Engineer: The target is an AcrR family DNA-binding transcriptional regulator from Alphaproteobacteria: MPRIQGKSKPASQRRPREERIASIMAAAEEEFRGNGFEKVSMARIAARAQVVEGTIYRFFDNKHDLLTKVIEAWYERMLADYARELEGFSGTRARLHFMIWRHLQTVWDSPQMCRLMFDQIRSSPGYRDTSVFSLNRMYTRRTLDIVAEGVARGELREGLDMGLVRDLIYGCVEHRTWAYLRGEGEFDPKQSADAIVSLVLCGAAAEVPGGDLGSLTDRLASATDQIERLSREKAG

The starting binder is a nanobody: QVQLQESGGGLVQPGGSLRLSCAASGSTDIIRAMGWYRQPPGKQREWVATISYDGLTDYADSVKGRFAISRDNAKNTVYLQMNDLKPEDTAVYYCNALVNWRLSWGQGTQVTVSS

How does it sit, numbering each chain sequentially?

Analyst: Every structure and outcome here is computed rather than measured. The nanobody covers the target helix around Asp145 to Arg153, with framework Tyr37 and Trp47 against target Arg153. Its CDR2 reaches target Arg95, while CDR3 extends to the target loop containing Glu158 and Gly159.

Engineer: The first trial changes the binder's CDR2 with p.Thr57Lys. What happens?

Analyst: It ranks higher and becomes the working design. Either residue hydrogen-bonds to target Arg95 through its own backbone, so the local contact doesn't explain the gain. Elsewhere, binder Asp54 gains a salt bridge to target Arg142 and binder Trp101 meets target Val147, which may contribute.

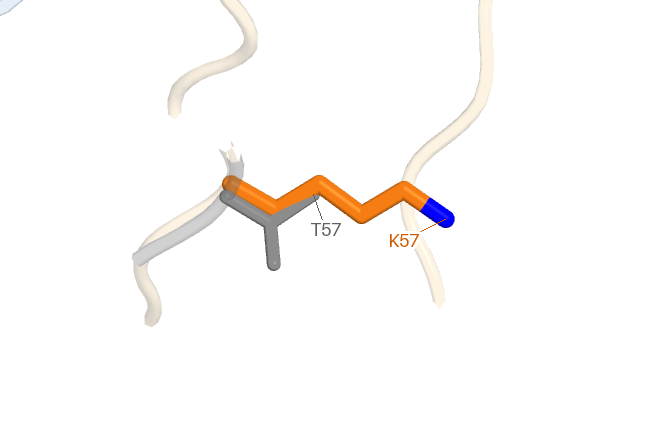
The p.Thr57Lys site, with the old side chain gray and the new orange; target residues, blue in close-ups, are too distant to appear. Here and below, any dashes link polar atoms that lie close in one sampled model; the description keeps to bonds found in a majority of the models.

Engineer: What about p.Met34Phe in CDR1 with p.Asp54Gly in CDR2?

Analyst: The modelled interface improves greatly, and both carry forward. Met34 had no steady contact, while Phe34 grazes target Ala152. Gly54 gives up the salt bridge but removes a negative charge beside target Asp145, to which its backbone now hydrogen-bonds. Binder Ser52 and Leu56 also gain packing against target Asp145 and Ile146, respectively. Relieved repulsion is plausible, though neither change is isolated.

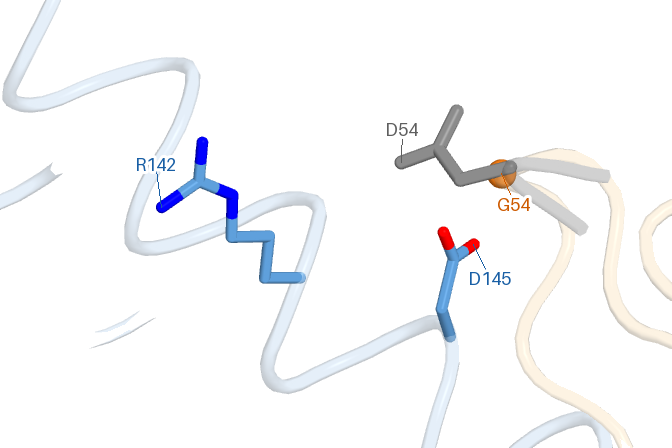
The p.Asp54Gly change beside target Arg142 and Asp145.

Engineer: And p.Phe34Tyr with p.Ser52Tyr?

Analyst: That pair ranks far worse and is dropped. Phe34 brushed target Ala152 and Ser52 rested against target Asp145, but the variant has no reliable placement from which to read new contacts. Both side chains grow, so crowding is one possibility.

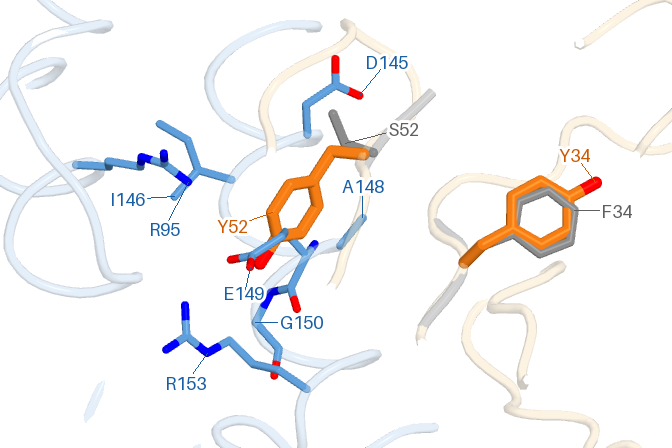
Changes p.Ser52Tyr and p.Phe34Tyr overlaid on the earlier pose, near target Asp145, Glu149 and Arg153.

Engineer: How does p.Ile31Val fare in CDR1?

Analyst: It ranks about the same, so Ile31 stays. Neither residue touches the target steadily, which may be why trimming one carbon matters little.

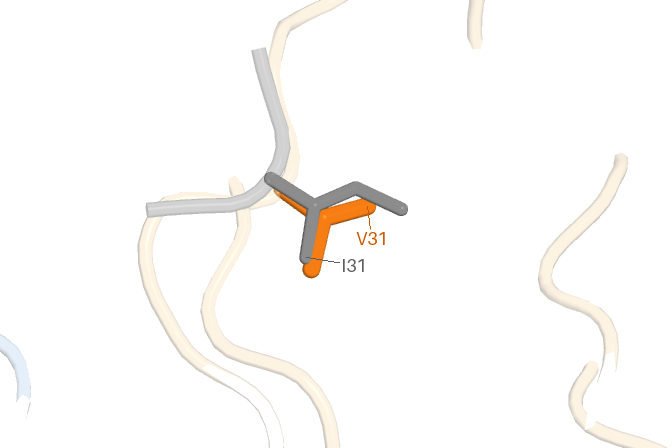
The p.Ile31Val site, with no target residue close enough to draw.

Engineer: Also in CDR1, p.Arg32Gln with p.Gly35Asp?

Analyst: The calculation strongly disfavors them, and neither is kept. In the working design, Arg32 lies near the like-charged target Arg141, and Gly35 just reaches target Ala152. The variant's position is uncertain. Aspartate might fit poorly where there was no side chain, but the two effects can't be separated.

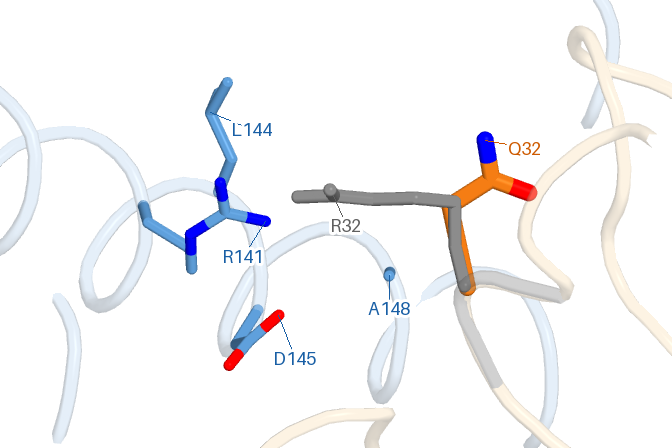
The p.Arg32Gln change overlaid on the earlier pose, near target Arg141 and Asp145.

Engineer: What does p.Asp58Trp do in CDR2?

Analyst: It is predicted to destabilize the complex severely, so Asp58 remains. Although close to the acidic target Glu149, the aspartate forms a salt bridge with target Arg153 and a hydrogen bond to the backbone of target Gly91. Bulky, uncharged tryptophan probably cannot replace those links, and no dependable pose emerges.

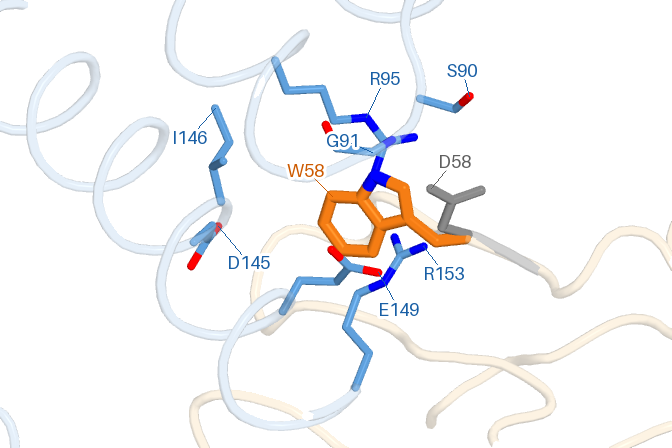
The p.Asp58Trp change overlaid on the earlier pose, among target Gly91, Arg95 and Arg153.

Engineer: Next, p.Tyr53Phe in CDR2 with p.Leu103Glu in CDR3?

Analyst: This trial ranks much lower and is set aside. Tyr53 lightly touched target Arg141 and Asp145, while Leu103 lay against target Val151 and Glu158. The new contacts are unresolved, but glutamate could repel that acidic neighbor. Losing the tyrosine hydroxyl may also matter.

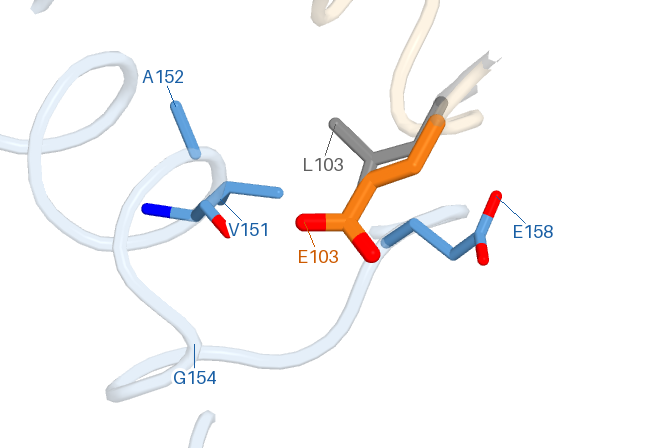
The p.Leu103Glu change overlaid on the earlier pose, beside target Val151 and Glu158.

Engineer: And p.Asp58Ala with p.Leu103Ile?

Analyst: They are heavily disfavored by the calculation, leaving the working design unchanged. Alanine lacks the carboxylate that engaged target Gly91 and Arg153, and isoleucine's earlier branching could alter the fit against target Val151. Without a trustworthy pose, both explanations remain inferences.

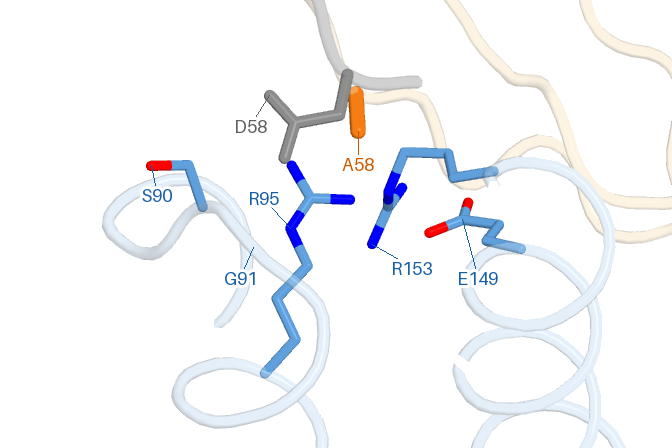
The p.Asp58Ala change with target Gly91, Arg95 and Arg153.

Engineer: Within CDR3, what about p.Asn96Ser with p.Leu103Phe?

Analyst: The pair ranks far lower and is discarded. Asn96 hydrogen-bonded to the backbone of target Ala152, which shorter serine may not reach. Phenylalanine may also crowd leucine's place beside target Val151, though the variant cannot be placed with confidence.

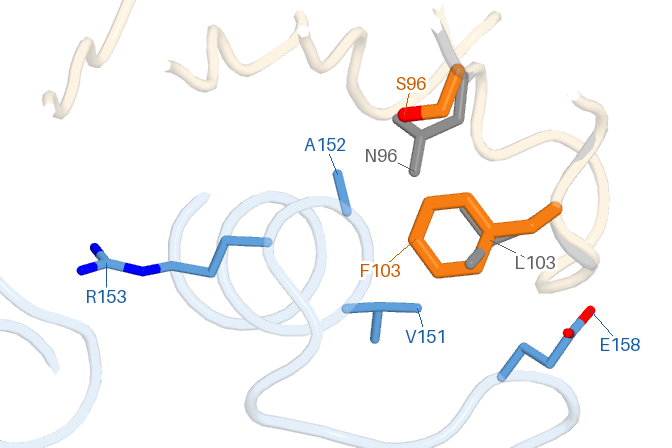
Changes p.Leu103Phe and p.Asn96Ser overlaid on the earlier pose, near target Val151, Ala152 and Glu158.

Engineer: What follows from p.Thr50Lys in CDR2?

Analyst: The modelled interface deteriorates sharply, so Thr50 stays. Threonine hydrogen-bonds to target Glu149 and nestles against target Ala152 and Arg153. Lysine might seem a partner for the glutamate, yet it yields no settled pose. It may be too long, or be repelled by the arginine.

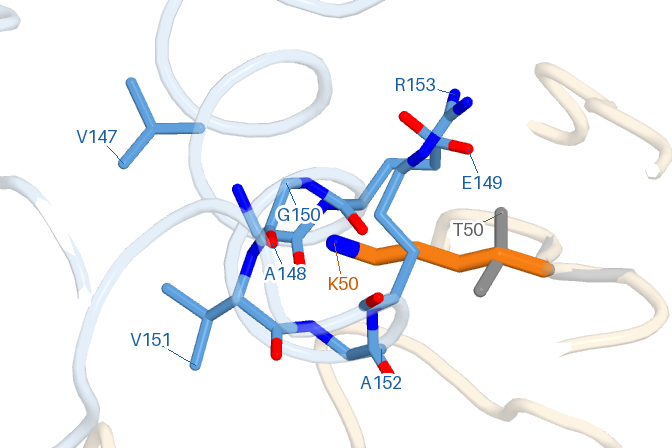
The p.Thr50Lys change overlaid on the earlier pose, against target Glu149, Ala152 and Arg153.

Engineer: How about p.Arg32Glu with p.Leu56Ile?

Analyst: Together they are predicted to stabilize the complex, and both join the working design. Glu32 removes a positive charge near target Arg141 and only skims target Ala148. Ile56 keeps leucine's packing against target Arg95 and Ile146 while adding target Asp145 and Glu149. Less repulsion, a closer fit, or both could be responsible.

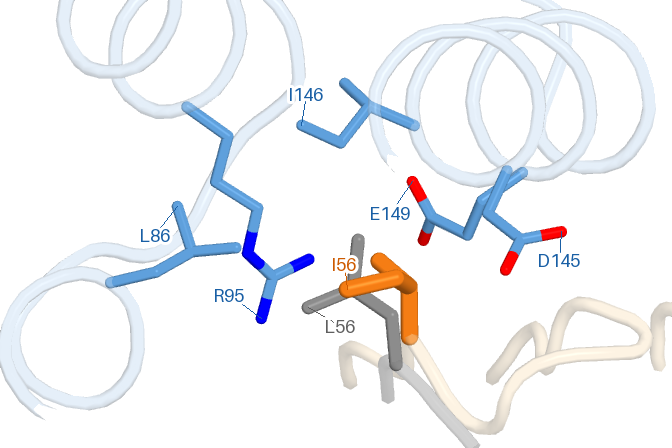
The p.Leu56Ile change among target Arg95, Asp145, Ile146 and Glu149.

Engineer: In CDR3, p.Trp101Thr with p.Arg102His?

Analyst: That ranks much worse, and neither carries forward. Trp101 covered target Val147, Ala148 and Met162 and shared a backbone hydrogen bond with target Gly159, which binder Arg102 also touched. Neither replacement holds a steady contact, and binder Ile56 loses target Asp145. Removing the broad aromatic surface is a likely cost, though it isn't tested alone.

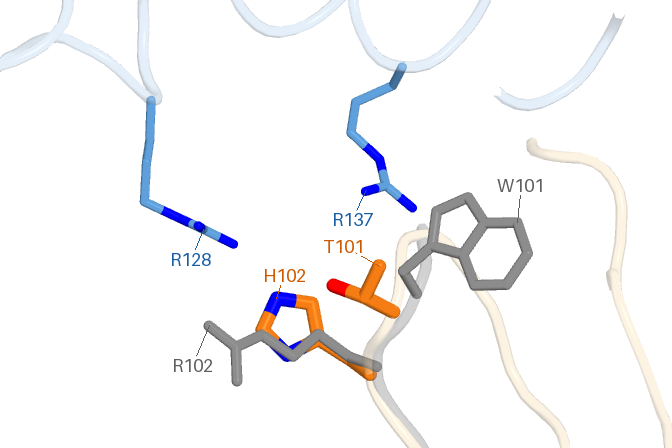
Changes p.Trp101Thr and p.Arg102His, with the old binder overlaid on the new pose, near target Arg128 and Arg137.

Engineer: What about p.Ile30Asp in CDR1 with p.Thr50Asn?

Analyst: A large destabilization is predicted, so both are dropped. Ile30 only grazed target Arg141, whereas Thr50 fitted against target Glu149, Ala152 and Arg153. Asparagine can hydrogen-bond but may not reproduce threonine's shape. With paired changes and no reliable pose, the cause stays open.

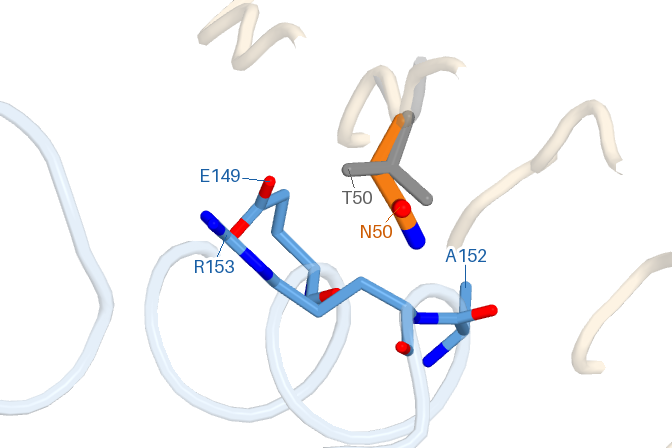
The p.Thr50Asn change overlaid on the earlier pose, beside target Glu149, Ala152 and Arg153.

Engineer: And p.Ser52His with p.Leu103Asn?

Analyst: This trial ranks far below the working design, which stands. No convincing placement emerges. Histidine may crowd serine's spot against target Asp145, and polar asparagine may be a poor substitute for leucine against target Val151.

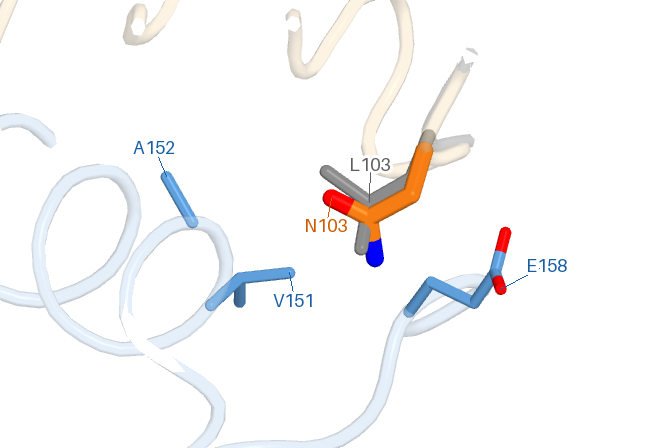
The p.Leu103Asn change overlaid on the earlier pose, near target Val151, Ala152 and Glu158.

Engineer: Which design ranks best overall?

Analyst: The one carrying p.Arg32Glu, p.Met34Phe, p.Asp54Gly, p.Leu56Ile and p.Thr57Lys ranks far better than the start, with a confidently predicted interface: QVQLQESGGGLVQPGGSLRLSCAASGSTDIIEAFGWYRQPPGKQREWVATISYGGIKDYADSVKGRFAISRDNAKNTVYLQMNDLKPEDTAVYYCNALVNWRLSWGQGTQVTVSS

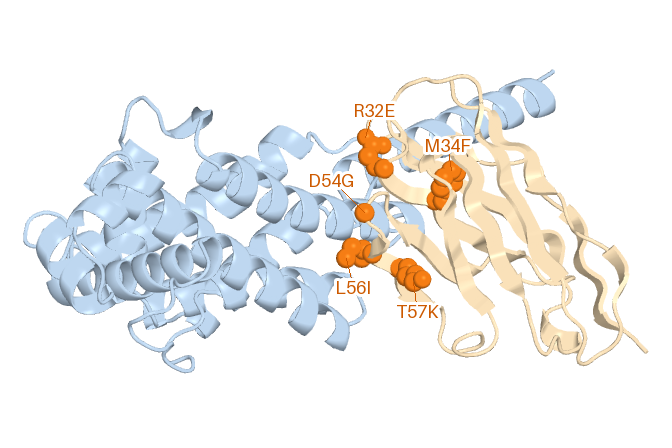
The whole final complex, target pale blue and binder pale orange, with side chains that differ from the start as orange spheres.

Engineer: So what does this target want from a binder?

Analyst: The predictions favor compact, hydrogen-bonding Thr50 against target Glu149, and acidic Asp58, which ends up bridging target Arg95 and Arg153. Single changes support both. Binder Tyr37 and Asn96 supply hydrogen bonds to the target backbone around Ala152, while hydrophobic Leu98, Trp101 and Leu103 cover target Val147, Ala148, Val151 and Met162.

From paired changes, the predictions more tentatively favor small residues at binder positions 52 and 54, isoleucine at 56, and avoiding like charges beside target Arg141 and Asp145. They disfavor lysine at binder position 50 and tryptophan at 58. Every variant replacing binder Ser52, Trp101 or Leu103 also ranks far lower, though always alongside another change.